Designing a minibinder for ribosome-binding factor A

A phenylalanine sits in a loop of this target, offering a greasy ring at one end of a site that also runs across strands and helices. The protein is ribosome-binding factor A from Ruegeria sp., or possibly one domain of it, and the binder is a helical miniprotein of 93 residues. Every structure and binding effect here is predicted by computer, not measured.

Target sequence: MAKNKFHDGPGPSQRQLRVGEVIRRTLSEVLARGDIHDPELNRLSITVGEVRTSPDLKIATAYVLPLGGKGQEDVLQLLARNKSELRRAIGKKTGLKFTPDLRFQIDETFDRMDDTRRLFNQDAVRRDLED

Starting binder: MSEEEAVRKALEILRRLYERAKEMEERAPDPRLKRFIRFVRYALEDVIKRPSKLPQYIDFLQYIMNLSSPRPELSEIYYLARRLKEELERELQ

A model of the two together, with the target as the first chain:
């Protein structure tokens, strides 16, 4: 059983975490090998930081960062136009019974450290100014 | 040093940073911090496994520095990445 009532908390289930990680690793491999038939996508170096699935496992959202800023404006468009081929490659390599539909977002983990950065900036600015 | 030897040295440098990130992730007391360190570890793992050219490893170490620089809880990763990037840059000269 992938889910039960005791795992109705705000966080993802164990199955969601496991499927997300399997997709994350496989997507990273597929992108790195250049197996997709799109030369513009294959020129980008893309890190997949996290994959989150919907609770029903029908959708997988991959959070990505392109290295060095090259192609950042286009990375989501390039991934989206290749998502059927990417989804097929993931299904083939993972053996998932039902491969989720892929969505792509820029990984904002470090930008979304605003709570931590806000708290740190308050403390760090005070310390720096007081010497 | 041949290009092949320089790439091997770069991989050794990246593996040292990977092992440090792994240790920091295991010890991180805060789940948010653990998640950030895990991202760094994932990025390192991906780069180590990919066939890459030497300038790409320098760019990647700079990327790790940029992610870690404003965050004192990641300072150990920042300073190690900076030192390792400088070592690698010297190997290119």
């Amino acid at each position: 059983m992938a889910k039960n009532k005791f795992h109705d908390g705000p966080g993802p289930s164990q199955r969601q975490l496991r499927v997300g990680e399997v997709i994350r690793r496989t997507l990273s491999e597929v992108l790195a090998r250049g197996d997709i038939h799109d030369p513009e996508l294959n020129r980008l170096s893309i890190t997949v930081g996290e994959v989150r699935t919907s609770p029903d496992l029908k959708i997988a959202t991959a959070y990505v960062l392109p290295l060095g800023g090259k192609g950042q404006e286009d990375v989501l468009q390039l991934l989206a136009r290749n998502k059927s081929e990417l989804r097929r490659a993931i299904g083939k390599k993972t053996g998932l019974k039902f491969t989720p539909d892929l969505r792509f977002q820029i990984d904002e983990t470090f930008d979304r450290m605003d709570d931590t950065r806000r708290l740190f900036n308050q403390d760090a600015v005070r310390r720096d100014l007081e010497d | 040093m041949s290009e092949e030897e320089a790439v091997r040295k770069a991989l050794e440098i990246l593996r040292r940073l990977y092992e440090r990130a792994k240790e920091m992730e295991e010890r991180a007391p805060d789940p948010r911090l653990k998640r950030f360190i895990r991202f760094v570890r994932y990025a390192l793992e991906d780069v180590i496994k990919r066939p890459s050219k030497l300038p790409q490893y320098i760019d990647f170490l700079q990327y790790i520095m940029n992610l870690s620089s404003p965050r004192p809880e990641l300072s150990e990763i920042y300073y190690l990445a900076r030192r390792l990037k400088e070592e690698l840059e010297r190997e290119l000269q």

Each mutant is made from the current lead and compared with it, beginning with the starting binder.

1. Q: What follows from swapping Y to H at position 42, in the binder's second helix?
A: The mutant underperforms in silico. Y42 hydrogen-bonds to target E21 and rests against target R24 and G49, whereas the histidine version has no reliable docked structure. The smaller, more polar ring probably cannot cover the same surface.

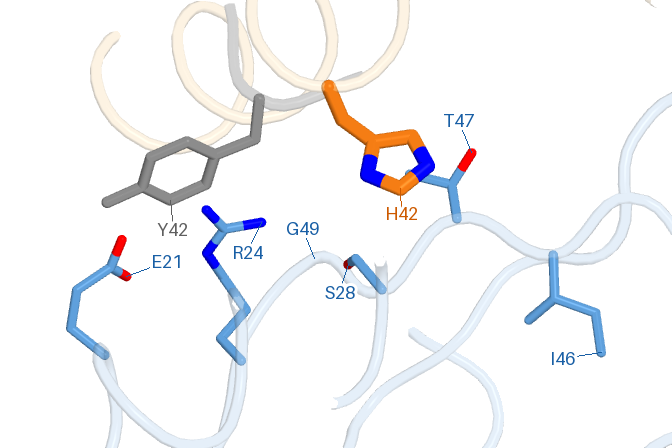
Y to H at position 42, overlaid on the earlier pose near target E21, R24 and G49, with the old side chain gray, the new one orange and target residues blue. Throughout, dashed lines are the polar contacts of just the one model drawn; the text goes by what most predictions agree on, which may be fewer bonds.

2. Q: And E to A at position 45, further along that helix?
A: It holds level in silico and is not kept. E45 only grazes target R24, and alanine makes no lasting contact. Binder R32 also loses its hydrogen bond to target T116. Neither contact seems to count for much here.

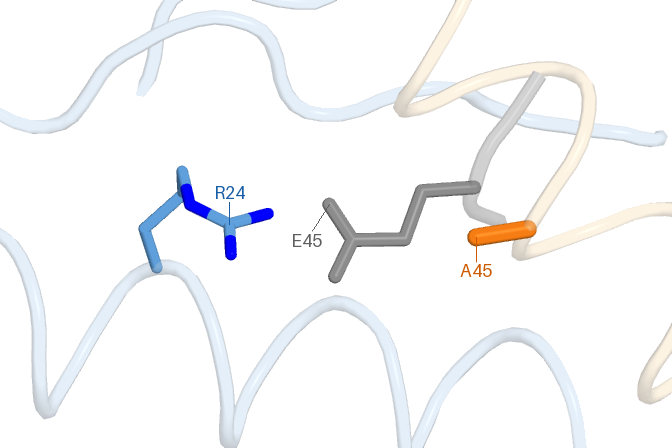
E to A at position 45, beside target R24.

3. Q: How does R to H at position 50, in the loop after the second helix, fare?
A: In silico it underperforms badly. R50 lies against target A32 and hydrogen-bonds to the backbone of target I46. With histidine, the binder cannot be placed with confidence, perhaps because the short ring lacks arginine's reach.

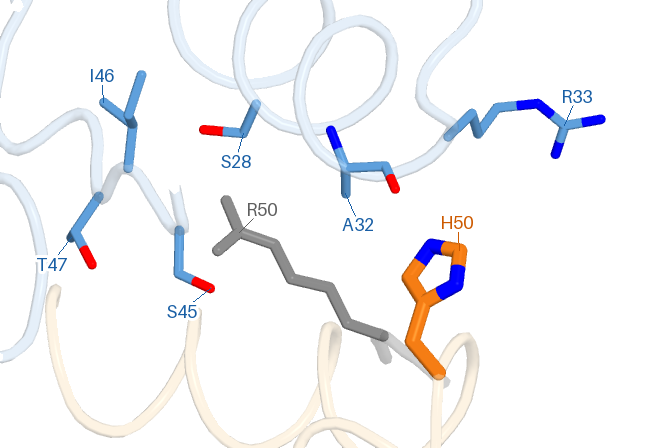
R to H at position 50, overlaid on the earlier pose near target A32 and I46.

4. Q: What about L to I at position 67, in the binder's third helix?
A: This mutant underperforms in silico. The leucine leans on target F110, and its isomer leaves the docking uncertain. Isoleucine is similarly greasy but branches closer to the backbone, which may suit the ring or the helix less well.

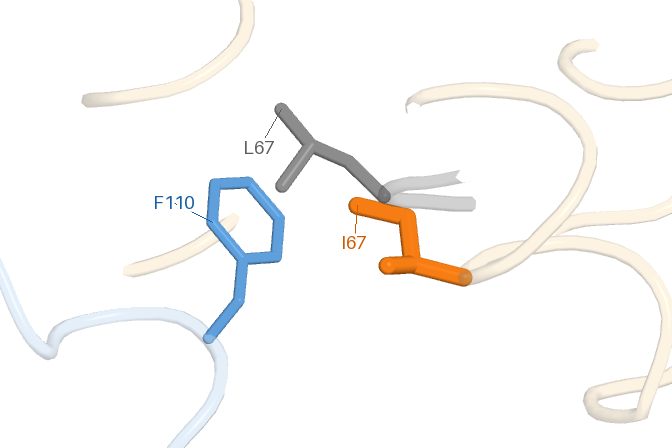
L to I at position 67, overlaid on the earlier pose beside target F110.

5. Q: Suppose we combine R to Y at position 32, R to D at position 50 and R to W at position 71?
A: The combination heavily underperforms in silico. In the lead, R32, in the second helix, hydrogen-bonds to target T116, and R50 meets target A32 and I46. R71, in a loop, lies on target F110 and M113 and bonds to the F110 backbone. No dependable pose remains, and the blame cannot be divided among the swaps.

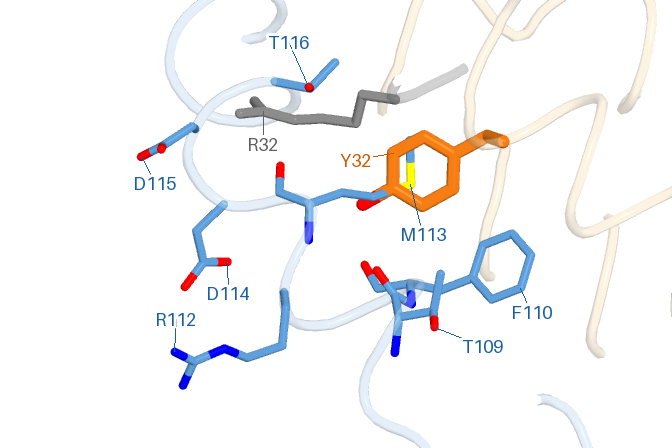
R to Y at position 32, overlaid on the earlier pose near target F110, M113 and T116.

6. Q: What does Y to F at position 63, in the third helix, do?
A: It outperforms the starting binder by a wide margin in silico and becomes the current lead. Y63 lay against target L65 and L67; now the pose shifts and F63 meets target F110. Shedding the hydroxyl plausibly lets the ring settle into greasy surroundings. Binder K53 gains hydrogen bonds to the backbone of target N42 and L44, and binder Q56 to that of target R43. In exchange, binder F36 leaves target T109, and binder R50 and R71 give up their backbone bonds to target I46 and F110.

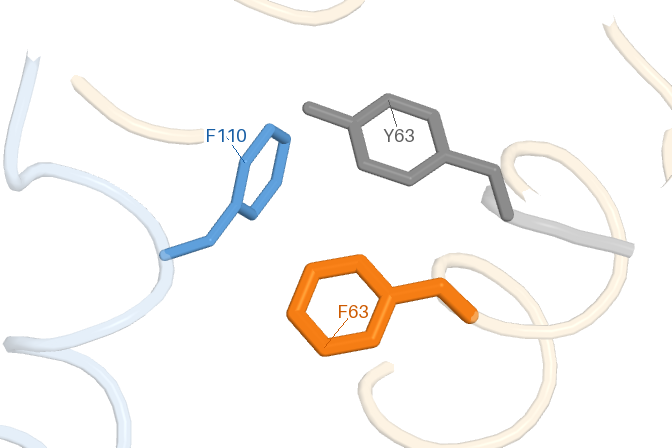
Y to F at position 63 beside target F110, with the old binder overlaid on the new pose.

7. Q: Next, what comes of A to H at position 43, in the second helix?
A: The mutant, which retains F63, underperforms sharply in silico. A43 fits against T47 on a target strand, and histidine yields no trustworthy complex. A ring is probably too bulky where a methyl group already reaches the target.

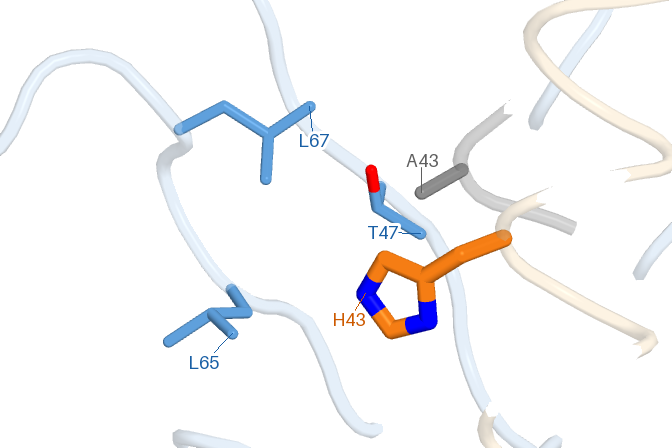
A to H at position 43, near target T47, L65 and L67.

8. Q: How about R to D at position 71, in the loop beyond the third helix?
A: It underperforms by a long way in silico. R71 now lies against target R117, positive beside positive, so an acid might look attractive. Yet D71 makes no stable contact, and binder Q56 trades its hydrogen bonds to target R43 and S45 for simple packing on S45. Those losses may outweigh any relief of repulsion.

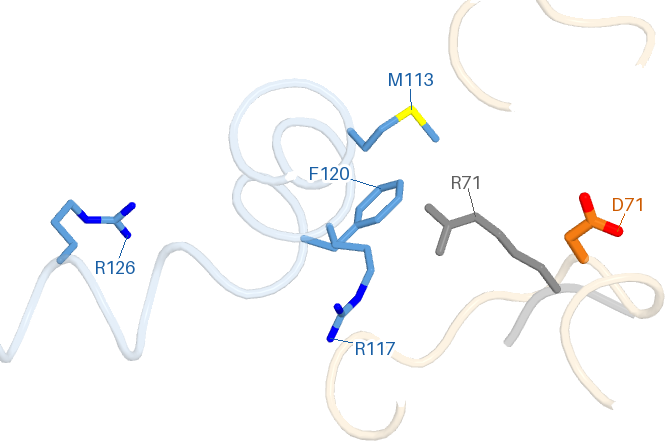
R to D at position 71, near target M113, R117 and R126.

9. Q: What happens with F to W at position 60, in the third helix?
A: In silico, this one greatly underperforms. F60 touches both L67 and F110 of the target, while the tryptophan version finds no convincing placement. The larger ring system may not fit between them.

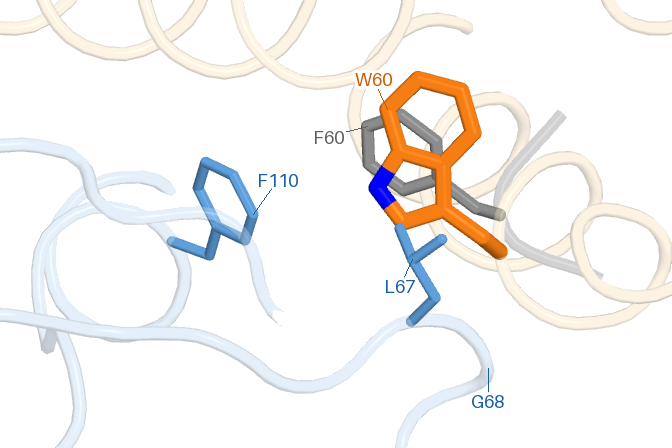
F to W at position 60, near target L67, G68 and F110.

10. Q: Where do Y to R at position 42, D to N at position 46 and L to A at position 54 take us?
A: Together they underperform severely in silico. In the lead's second helix, Y42 covers target R24 and G49, and D46 hydrogen-bonds to target T47. L54, in the third helix, has no regular contact with the target. The mutant's pose is unreliable. Arginine beside target R24 could be repelled, but no swap is isolated.

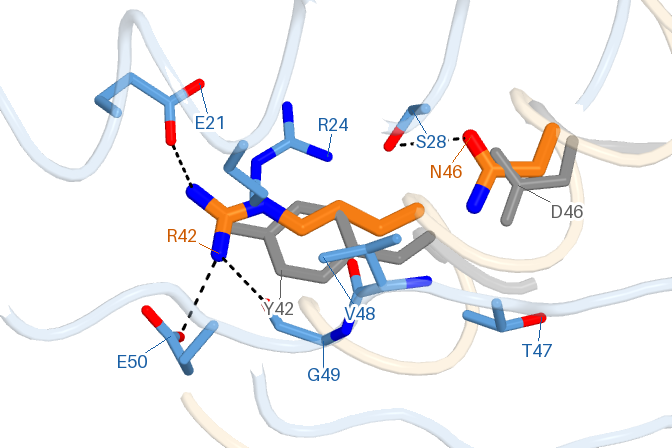
Y to R at position 42 and D to N at position 46, near target R24, S28, T47 and G49.

11. Q: And if we swap F to Y at position 60?
A: The mutant underperforms markedly in silico. Y60 keeps target L67 but loses target F110, and the pose moves. Binder R35 gains a salt bridge to target E50, while hydrogen bonds from binder D46, K53 and Q56 to target T47, L44 and R43, respectively, disappear. Together with the tryptophan result, this suggests little tolerance for added bulk or polarity.

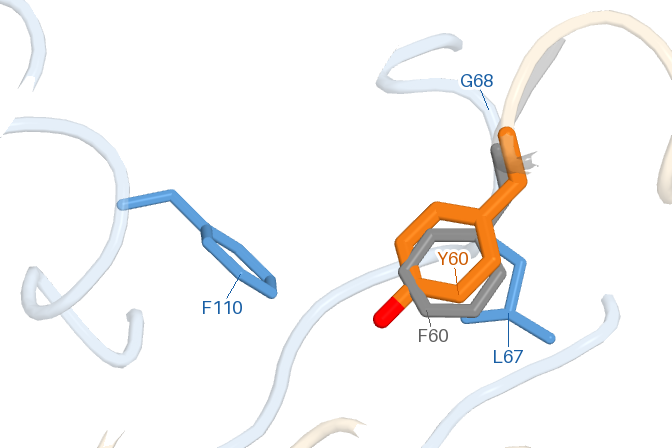
F to Y at position 60, near target L67, G68 and F110.

12. Q: What is the effect of R to L at position 32?
A: It underperforms in silico, and by a lot. R32 merely brushes target T116 in the current lead, yet leucine leaves the binder without a credible pose. So faint a contact does not explain the result.

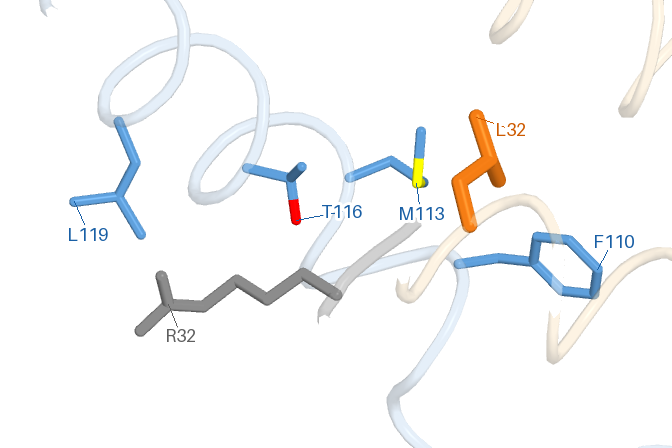
R to L at position 32, overlaid on the earlier pose near target M113, T116 and L119.

13. Q: What do we get from K to M at position 49, Y to F at position 57 and N to D at position 66?
A: This mutant outperforms the current lead in silico and replaces it, carrying all three swaps forward with F63. In the second helix, K49 touched target A32, and M49 reaches target E29 as well. In the third, Y57 lay on target S45 and L67, but F57 has no persistent contact; neither N66 nor D66 has one. Binder K53 switches a backbone bond from target L44 to R43, and it and binder Q56 settle against target S45. Binder Q56 loses its bond to target R43, and binder A43 eases off target T47. Methionine's flexible, nonpolar chain may suit the target helix, but no single swap can take the credit.

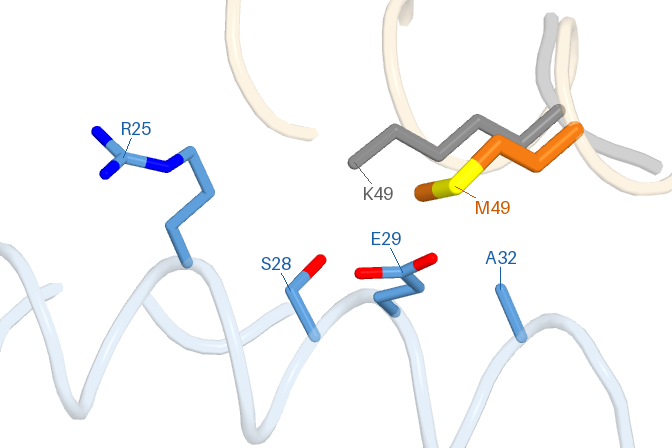
K to M at position 49, near target S28, E29 and A32.

14. Q: Now take R to E at position 35, M to R at position 49 and R to K at position 50. What results?
A: The set underperforms substantially in silico. R35, in the second helix, only skimmed target T109, whereas E35 forms a salt bridge with target R112. R49 keeps methionine's contacts with target E29 and A32. K50 still touches target A32 but lacks the bond R50 made to the backbone of target N42. That loss may matter, though it is not tested alone; the new salt bridge does not rescue the mutant.

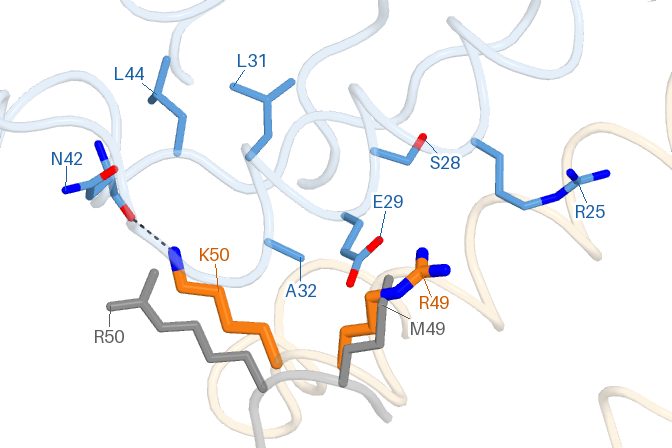
M to R at position 49 and R to K at position 50, near target E29, A32 and N42.

15. Q: How do R to K at position 35, Y to R at position 42 and R to H at position 50 perform together?
A: They strongly underperform in silico. The lead has R35 just reaching target T109, Y42 on target R24 and G49, and R50 at target A32 and N42; the mutant cannot be docked reliably. Histidine at 50 was costly alone in an earlier design, making it a suspect, though the others may contribute.

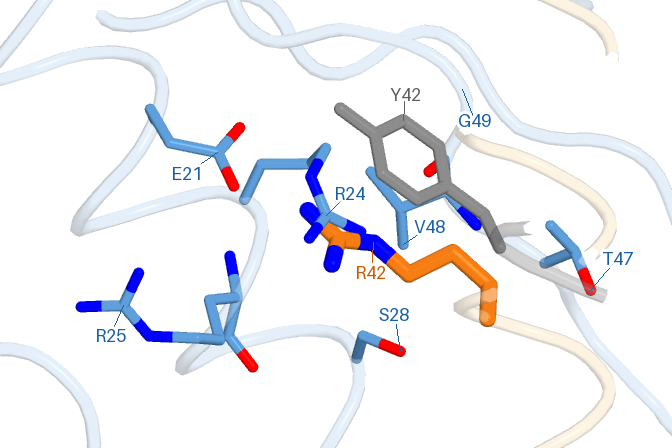
Y to R at position 42, overlaid on the earlier pose near target E21, R24 and G49.

16. Q: What of Y to K at position 42 by itself?
A: Lysine underperforms tyrosine by a large margin in silico. The ring's packing on target R24 and G49 gives way to an uncertain pose. Since histidine also fared poorly, the likely need is a broad, uncharged ring, with positive charge near target R24 a possible further cost.

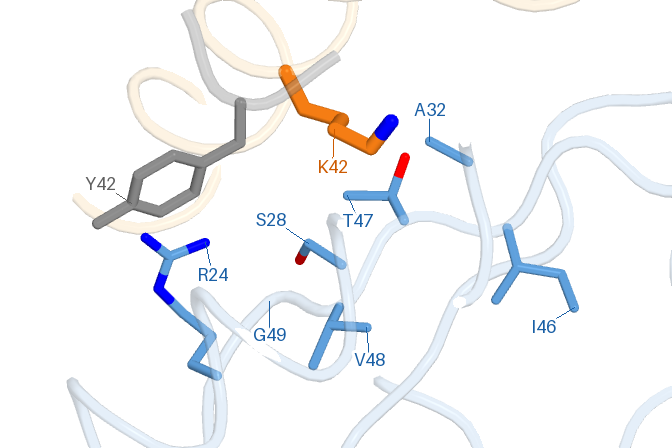
Y to K at position 42, near target R24, T47 and G49.

17. Q: What does A to H at position 43 do in this lead?
A: Again it underperforms badly in silico. A43 now makes only glancing contact with target T47 and L67, but histidine still produces no secure placement. A light touch apparently need not mean room to spare.

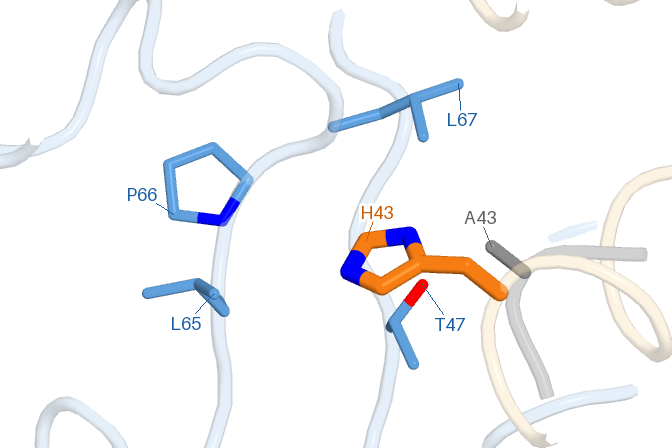
A to H at position 43, near target T47, L65 and L67.

18. Q: What happens with D to E at position 46, F to N at position 60 and R to A at position 71?
A: This combination underperforms steeply in silico. In the lead, D46 hydrogen-bonds to target S28 and T47, F60 spans target L67 and F110, and R71 has no consistent contact. The mutant's docking is doubtful. A longer acid could overshoot the hydroxyls, and asparagine offers little greasy surface, but these effects cannot be separated.

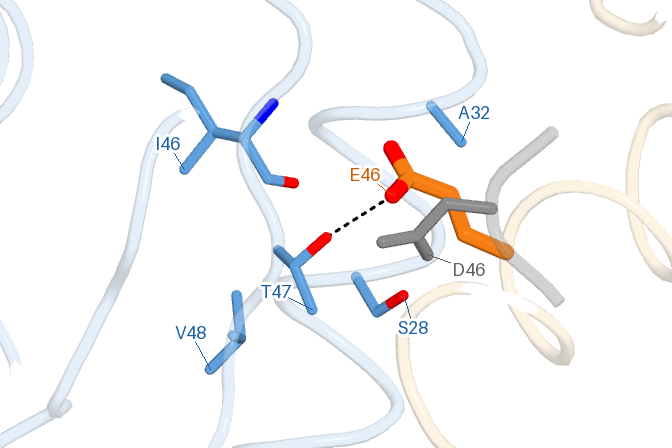
D to E at position 46, near target S28 and T47.

The best design overall is mutant 13, with K to M at position 49, Y to F at position 57, Y to F at position 63 and N to D at position 66. It far outperforms the starting binder in silico, and its interface is predicted with confidence.

Final binder: MSEEEAVRKALEILRRLYERAKEMEERAPDPRLKRFIRFVRYALEDVIMRPSKLPQFIDFLQFIMDLSSPRPELSEIYYLARRLKEELERELQ

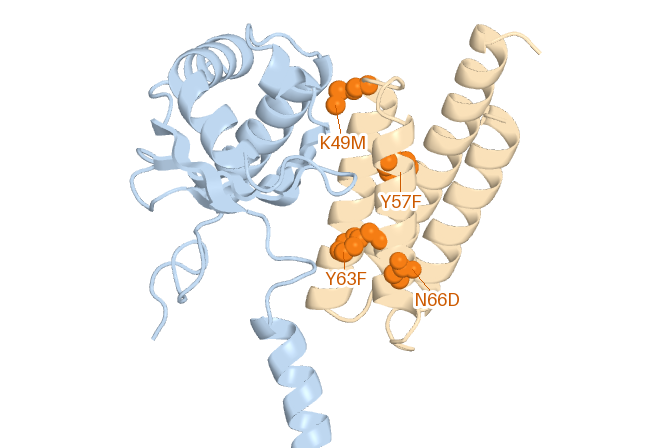
The final complex, with the target pale blue, the binder pale orange and side chains that differ from the start as orange spheres.

What, then, does this target want? The predictions favor a nonpolar cluster around target F110, supplied by binder F36, F39, F60, F63, I64 and L67, with F39 also covering target T47, G49, L65 and D107. Phenylalanine is preferred to tyrosine at both 60 and 63, and leucine to isoleucine at 67.

Elsewhere, they favor binder Y42 over target R24 and G49, a small residue at 43, and a long arginine at 50 reaching the target backbone. The best model also has binder D46 bonding to target S28 and T47, K53 to the backbone of target N42 and R43, and M49 lying on target E29 and A32, though none was varied alone. Binder E45 pairs with target R24 there, but was dispensable in the starting design.

The predictions weigh against extra bulk at binder positions 43 and 60, histidine or lysine at 42, histidine at 50, leucine at 32 and aspartate at 71. Nor do they reward a new salt bridge when hydrogen bonds to the target backbone are lost along with it.